The target is a DUF952 domain-containing protein from Chloroflexota.

Target sequence: MEGSKGYTNMATIFHIAPKDKWKRSSSRGQYTEESLQSEGFIHCSTAEQVVDTANKHFKGQSGLVLLKIDTSDIVSVIAYEANRDSGETYPHIFGPINHDAIKEVIEFPASSDGTFSLPSTLET

Starting antibody Fv, with VH and VL each numbered sequentially: VH: QVQLKESGPGLVAPSQSLSITCTVSGFSLNIPFINWIRQPPGKGLEWLGMIVGFDVKRYNSALKSRLSITKDNSKSQVFLKMNSLQTDDTARYYCARQELINNILNGFAYWGQGTLVTVSA VL: DIQMTQTTSSLSASLGDRVTISCRASHDLKKKLNWYQQKPDGTLKLLIYYASNLESGVPSRFSGSGSGTDYSLTISNLEQEDVATYFCQQGFDSSATFGGGTKLEIK

This is the structural model for those sequences.
């Protein structure tokens, strides 16, 4: 058993995406975001982070899906980095997300008050 | 054996551009984070920016408008360009490989020897 | 931006001493703090990563400690080869900010 004991290693991560953008990516075999150009990475969340991220940045929005990503199948580099505003560490993908790594696309509707909760398929 | 070596112009006039090459050996540039750091004479270390993966880059926010980092994987080279040089850009410039341990960025474990660049009329 | 402070800019000690170099961050680094040694010729070497992990090939007389905003590098049984400047560096976010350095001299 090797490696550092002071960090979180997550096999599954999530990206909150507009459903239409996800659908348009199918012809290209990979998913990209404007953040690759403006920030240098695609924002992702662990299962424990995704609801808080949604309520902070996506409240009231419709037409969203969760892209469930298997980190072992992704081609682009993943690194866990601190969010400057909250100080919490989040997974960042430094490049496109190959469709082979996206194992499930989950509907992510807001409740009537505009807030989000964890989809029942992810409750374990 | 992992090695990095910087090569640069030595002397540059103010208002001109700086170009420095980091030549690497013993590893592929496809995955590692390559960083640029400088040190003015008698002063501390200042991070300039990094490049990783296909073409993902980040820069020191105070210097962002003057910096460009690129690479050529086939030549095992990373390039730093800095525009609009002034005398306070005189420094030793280093390239370094940042380690990624279990998807967590860690320290700069491998450094080049650095190359001195003097900005003077 | 995260600020890194090493309040002691230079330190003088005797061979065999135990010395401690301090580093303070403006933000909780979650132990994502690294230490480097810069020899007088300008050569840089990673000593400690993730606050307390000793890099391969670094003598065991070096150790790191701390959490939150306060971190320390300790050199036990000081040797002549330890004459250098020591820098802390935050690895918490992608900006890689360094402390100002602490120059260690013998005598």

Every structure and binding outcome here is a computed prediction rather than a measurement.

Is the VH Ile31Asn variant a stronger or a weaker binder than the starting design? A stronger one, as predicted, and it becomes the current lead. In CDR-H1, isoleucine only grazes target Val77, whereas asparagine rests against it. Since the more polar residue makes the closer contact, fit may matter more here than hydrophobicity.

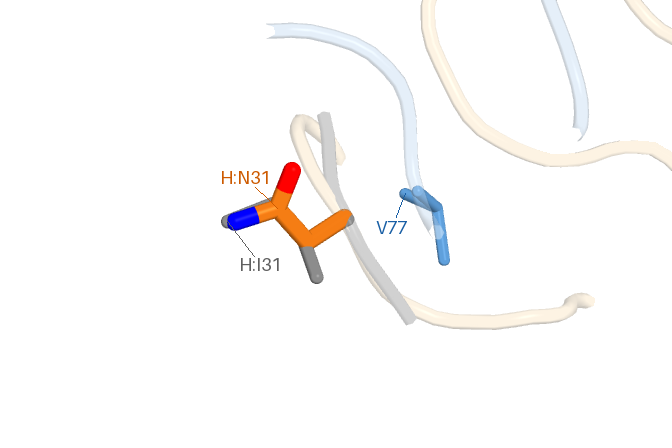
VH Ile31Asn beside target Val77, with the old side chain gray, the new one orange and the target blue. Here and below, any dashes link polar atoms that lie close in one sampled model; the description keeps to bonds found in a majority of the models.

How does VH Lys57Thr compare with the current lead in affinity? It is predicted to outperform the lead, and we keep it. This CDR-H2 lysine brushes target Gly40, while threonine makes no lasting contact. Elsewhere, VL His27 leaves target Arg84 and VL Ser94 loses its hydrogen bond to target Glu81, so the contacts do not explain the gain.

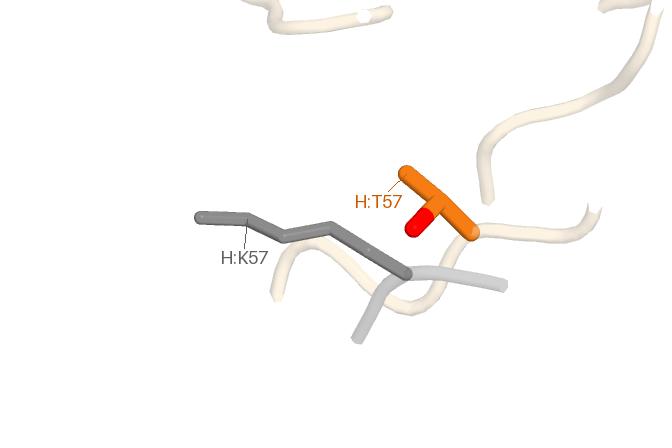
VH Lys57Thr, with no target residue near enough to draw.

Is combining VH Arg58Pro, VL Tyr50Asn and VL Asn53Val harmful or helpful? Very harmful, the prediction says. In the lead, VH Arg58 lies against target Phe41 and Phe94 and forms a salt bridge with target Glu81, while the two CDR-L2 residues hardly engage. The variant cannot be placed reliably. Proline would remove that bridge and constrain the backbone, but we cannot blame it alone.

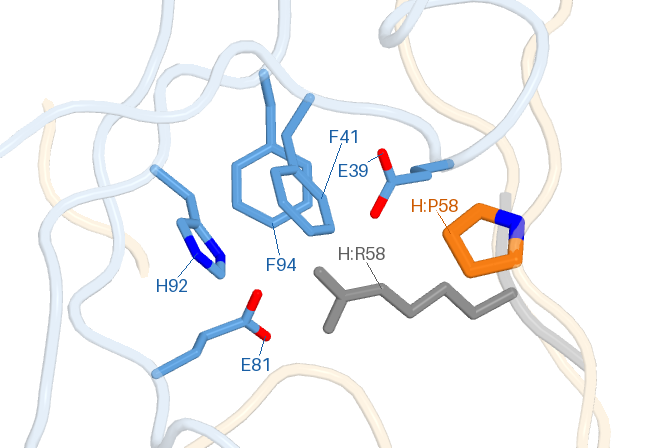
VH Arg58Pro with target Phe41, Glu81 and Phe94.

Does VL Asn53Trp give better affinity than the current lead has? No, its predicted affinity is poorer. Asparagine has no stable partner, whereas tryptophan reaches target Met1 and Gly3, and VL Ser94 regains its bond to target Glu81. Chain ends are often mobile, so the target's N-terminus may offer a large ring little reward.

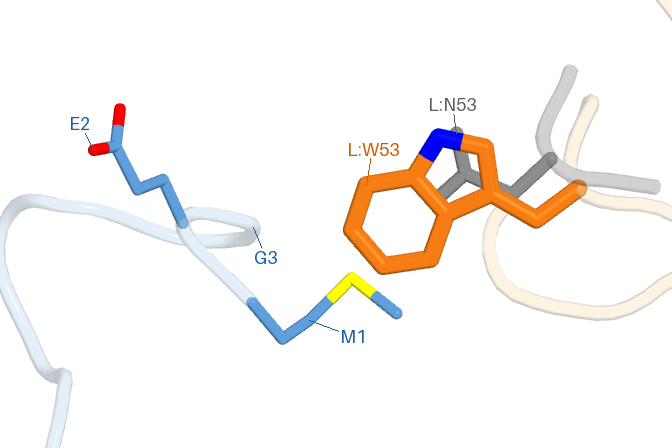
VL Asn53Trp with target Met1, Glu2 and Gly3.

Would you expect VH Phe54Val, VH Asn103Gln and VL Asp93Ser together to destabilise the complex? Yes, the modelled complex is greatly destabilised, and the binder sits differently. VH residue 54 gives up target Val75 and Pro96, and VL residue 93 loses its salt bridge to target Arg84. VH residue 103, in CDR-H3, leaves target Ile78 and Tyr80 for Thr53, Asn83 and Tyr90. With so much moving, no single replacement stands out as the cause.

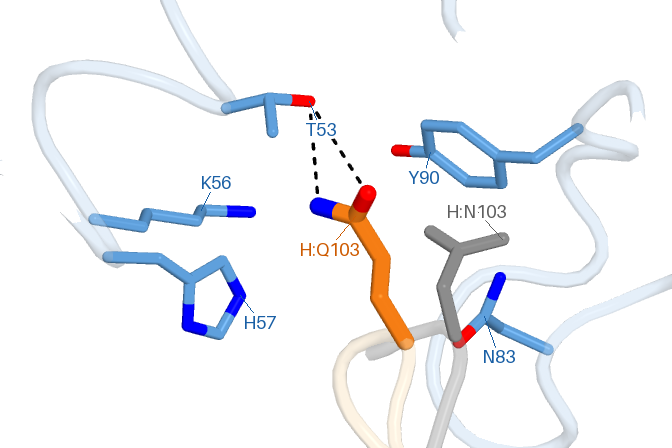
VH Asn103Gln with target Thr53, Asn83 and Tyr90, the old binder laid onto the new pose.

Would ordering VH Val52Pro with VH Ile104Phe and VH Leu105Lys give us a better binder? No, a far worse one is predicted, with no dependable binding arrangement. In the lead, VH Val52 meets target Val77 and Phe94, VH Leu105 meets target Ala79, and VH Ile104 skims target Tyr80. Proline, extra bulk and a charge may together disrupt this largely nonpolar fit.

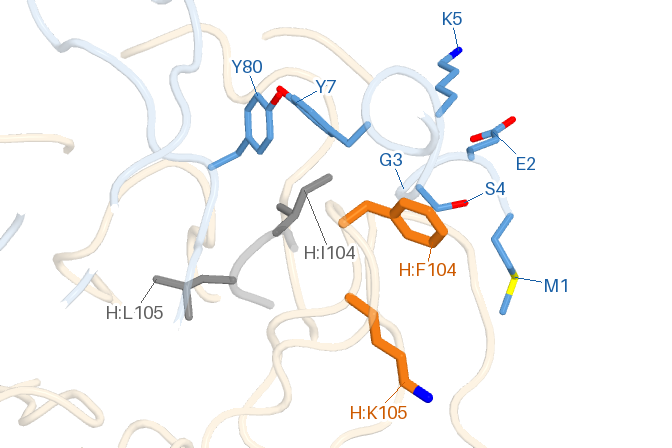
VH Ile104Phe and Leu105Lys laid onto the earlier pose, near target Tyr7, Tyr80 and the N-terminus.

Which better describes VL Lys30His, stronger than the current lead or weaker? Neither: predicted binding is about equal, and the lead stays. This CDR-L1 lysine has no settled contact, while histidine lies against target Gly87, which apparently adds little by itself.

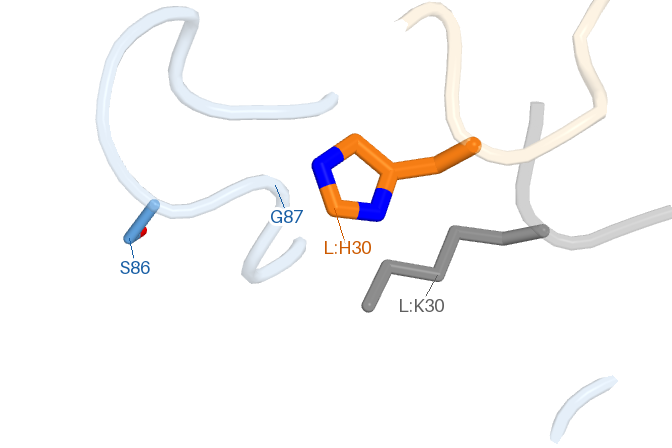
VL Lys30His with target Ser86 and Gly87.

How does VH Phe54Lys with VH Arg58Lys compare with the current lead? Its computed affinity falls far short, and its placement is uncertain. The CDR-H2 phenylalanine covers target Val75 and Pro96, a poor setting for a charge. Lysine at VH 58 keeps the charge that pairs with target Glu81 but lacks arginine's flat guanidinium group. Either replacement could be responsible.

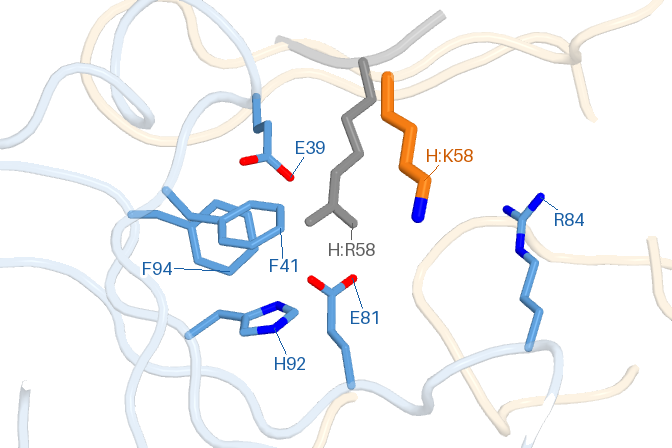
VH Arg58Lys with target Phe41, Glu81 and Phe94.

Is VL Phe92Tyr harmful or helpful? Harmful, going by the prediction. This CDR-L3 phenylalanine touches target Ala82. Tyrosine keeps that contact, adds packing, and hydrogen-bonds to the backbone of target Asn83, Arg84 and Gly87, while VH Asn103 loses its bond to target Ile78. Perhaps the new bonds do not repay the cost of stripping water from polar groups.

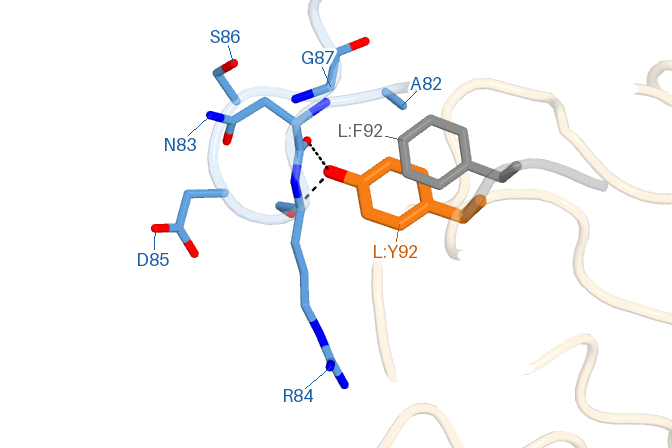
VL Phe92Tyr with target Ala82 through Gly87.

Do VL Lys30His, Lys32Tyr and Asp93Ser together give better affinity? Yes, predicted affinity improves, and all three enter the current lead. Histidine lies against target Ser86 and Gly87 and bonds to the Ser86 backbone. Tyrosine covers target Ala82 and Thr89, where lysine only skimmed Thr89, and serine gives up the salt bridge to target Arg84.

The binder also shifts. VH Leu105 gains a backbone hydrogen bond with target Tyr80, VH Phe33 reaches target Ala79 and VH Ile104 reaches target Thr89, while contacts with target Pro96 and Ile78 lapse. Histidine alone makes little difference, so the gain probably needs at least one of its companions.

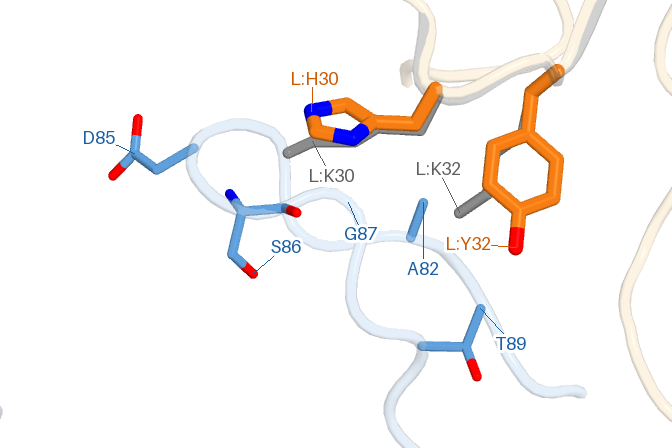
VL Lys32Tyr and Lys30His with target Ala82, Ser86, Gly87 and Thr89, the old binder laid onto the new pose.

Would you expect VH Asn103Ile to destabilise the complex? Yes, it is predicted to be less stable. Both residues lean on target Tyr80 and bond to it backbone to backbone, so the contacts leave the loss unexplained. This position may prefer a polar side chain without branching next to the backbone.

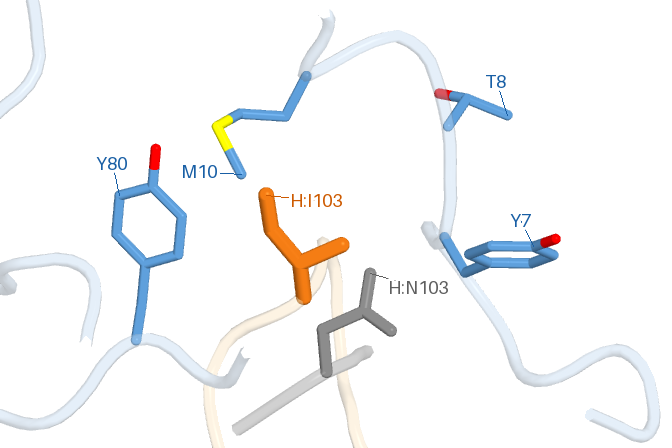
VH Asn103Ile with target Tyr7, Thr8, Met10 and Tyr80.

Would ordering VH Gly53Met with VL His30Leu give us a better binder? No, it is expected to be much worse, and no trustworthy pose emerges. The glycine lies just within reach of target Val77, perhaps leaving no room for methionine. Leucine, meanwhile, has no side-chain group to replace histidine's hydrogen bond to target Ser86. We cannot separate the two effects.

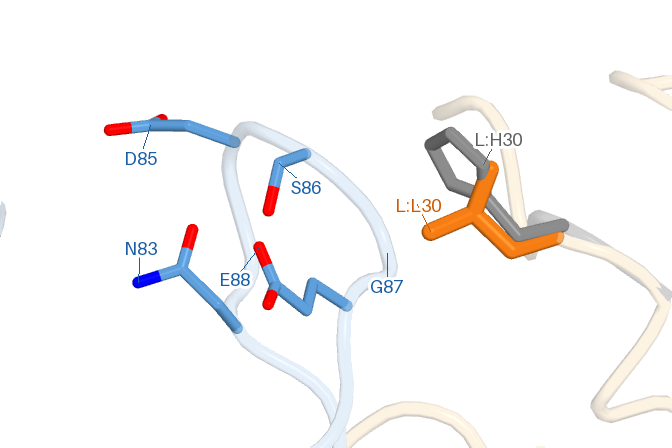
VL His30Leu laid onto the earlier pose, near target Asp85, Ser86 and Gly87.

Is VH Phe33Leu stronger or weaker than the current lead? Weaker, as modelled. The CDR-H1 ring spans target Val77, Ala79 and Phe94, whereas leucine scarcely reaches Val77 and the binder docks differently. This hydrophobic patch seems to need the breadth of an aromatic ring.

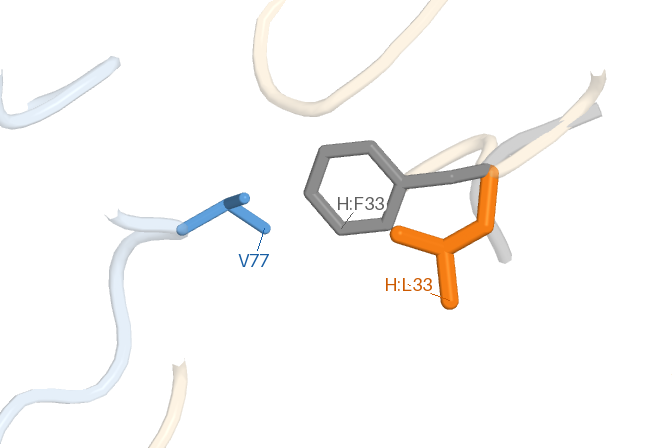
VH Phe33Leu with target Val77, the old binder laid onto the new pose.

How does VH Leu105Arg compare in affinity? It is predicted to fall far below the current lead. Leucine rests against target Glu81, and arginine adds a salt bridge to it and contact with target Ala79. However, the backbone bond to target Tyr80 disappears, and VH Leu100 and Ile104 lose their hold on target Ala79 and Tyr80, respectively. The charge pair seems to come at the expense of the whole loop's fit.

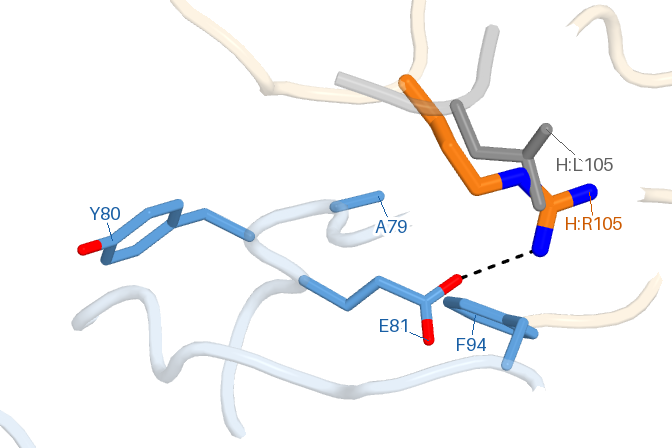
VH Leu105Arg with target Ala79, Tyr80, Glu81 and Phe94.

Is VH Phe54Ile with VH Asn103Gln harmful or helpful? Helpful, by prediction, and both are carried forward. Isoleucine loses phenylalanine's contact with target Val75, while glutamine preserves the packing and backbone bond with target Tyr80, so the contacts reveal no clear reason. The same glutamine appears in an earlier, much poorer variant, which shows why we cannot judge a replacement from one combination.

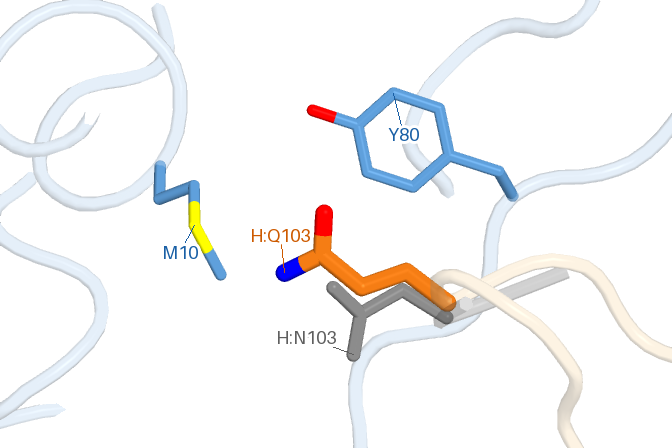
VH Asn103Gln with target Met10 and Tyr80.

Does VH Val56Ala with VL Phe92Met give better affinity? Yes, computed affinity is better, and this becomes the current lead. Alanine keeps target Phe94 but releases Gly40. Methionine keeps target Ala82 and Arg84 but releases Asn83 and Gly87. VL His30 gains a bond to the backbone of target Asp85, while VH Arg58 comes off target Phe94. Slimmer side chains may let the binder settle, though neither replacement earns the credit alone.

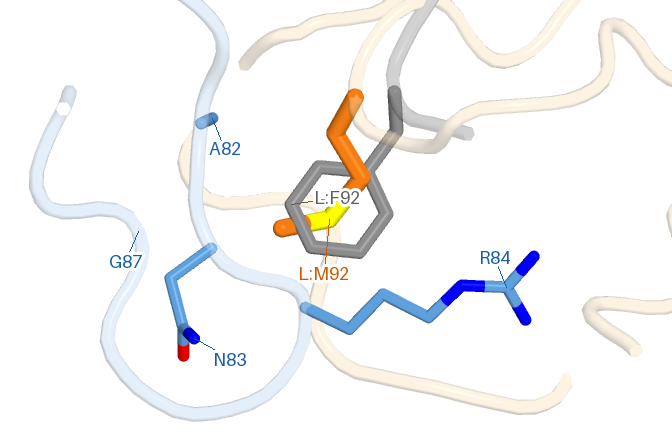
VL Phe92Met with target Ala82, Asn83, Arg84 and Gly87.

Would you expect VH Asn102Gln with VL Asn53Arg to destabilise the complex? Yes, severely, according to the prediction. In CDR-H3, glutamine extends asparagine's contact with target Tyr7 to Ser4 and Lys5, while arginine loses a faint contact with target Met1. The binder shifts, gaining contacts at target Gly40 and Gly87, but VH Met50 and Ala56 leave target Phe94 and VH Val52 leaves target Val77. Loosening that hydrophobic patch plausibly outweighs the gains.

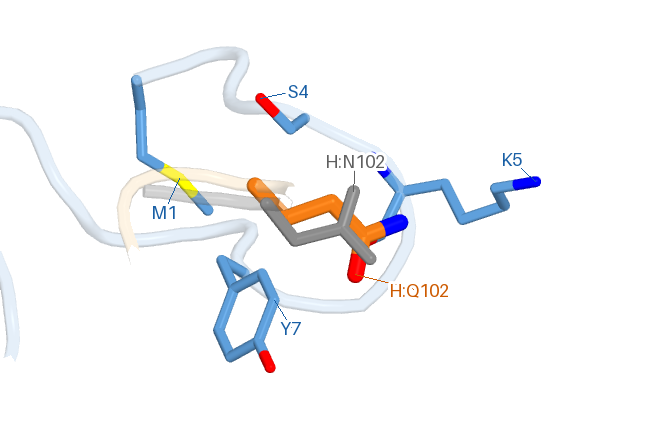
VH Asn102Gln with target Met1, Ser4, Lys5 and Tyr7.

The best design overall therefore carries VH Ile31Asn, Phe54Ile, Val56Ala, Lys57Thr and Asn103Gln, with VL Lys30His, Lys32Tyr, Phe92Met and Asp93Ser. It is predicted to bind far better than the start, through a confidently modelled interface.

Final sequence: VH: QVQLKESGPGLVAPSQSLSITCTVSGFSLNNPFINWIRQPPGKGLEWLGMIVGIDATRYNSALKSRLSITKDNSKSQVFLKMNSLQTDDTARYYCARQELINQILNGFAYWGQGTLVTVSA VL: DIQMTQTTSSLSASLGDRVTISCRASHDLHKYLNWYQQKPDGTLKLLIYYASNLESGVPSRFSGSGSGTDYSLTISNLEQEDVATYFCQQGMSSSATFGGGTKLEIK

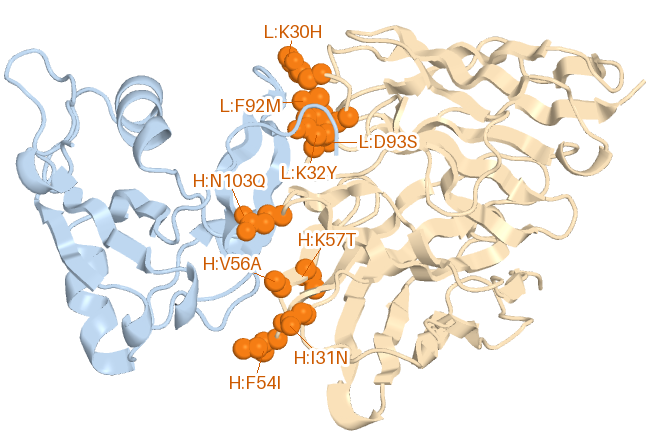
The final complex, with the target pale blue, the binder pale orange and the replaced side chains as orange spheres.

So what does this target want? The predictions favor nonpolar cover over target Val77, Ala79 and Phe94, from an aromatic VH Phe33 supported by VH Met50, Val52, Ala56 and Leu100, with VH Asn31 alongside. They favor CDR-H3 backbone bonds to target Tyr80, with an amide side chain at VH 103 and leucine at VH 105, and they retain VH Arg58 opposite target Glu81. Along target Ala82 to Gly87, they favor VL His30 for hydrogen bonding and VL Tyr32 and Met92 for packing, although these gains come only in combinations.

The predictions disfavor leucine at VH 33, isoleucine at VH 103, positive charge at VH 105, tyrosine at VL 92 and tryptophan at VL 53, as well as the combinations tried with proline in CDR-H2. Above all, they warn against adding contacts that cost the binder its fit on the hydrophobic patch or along the target's Tyr80 strand.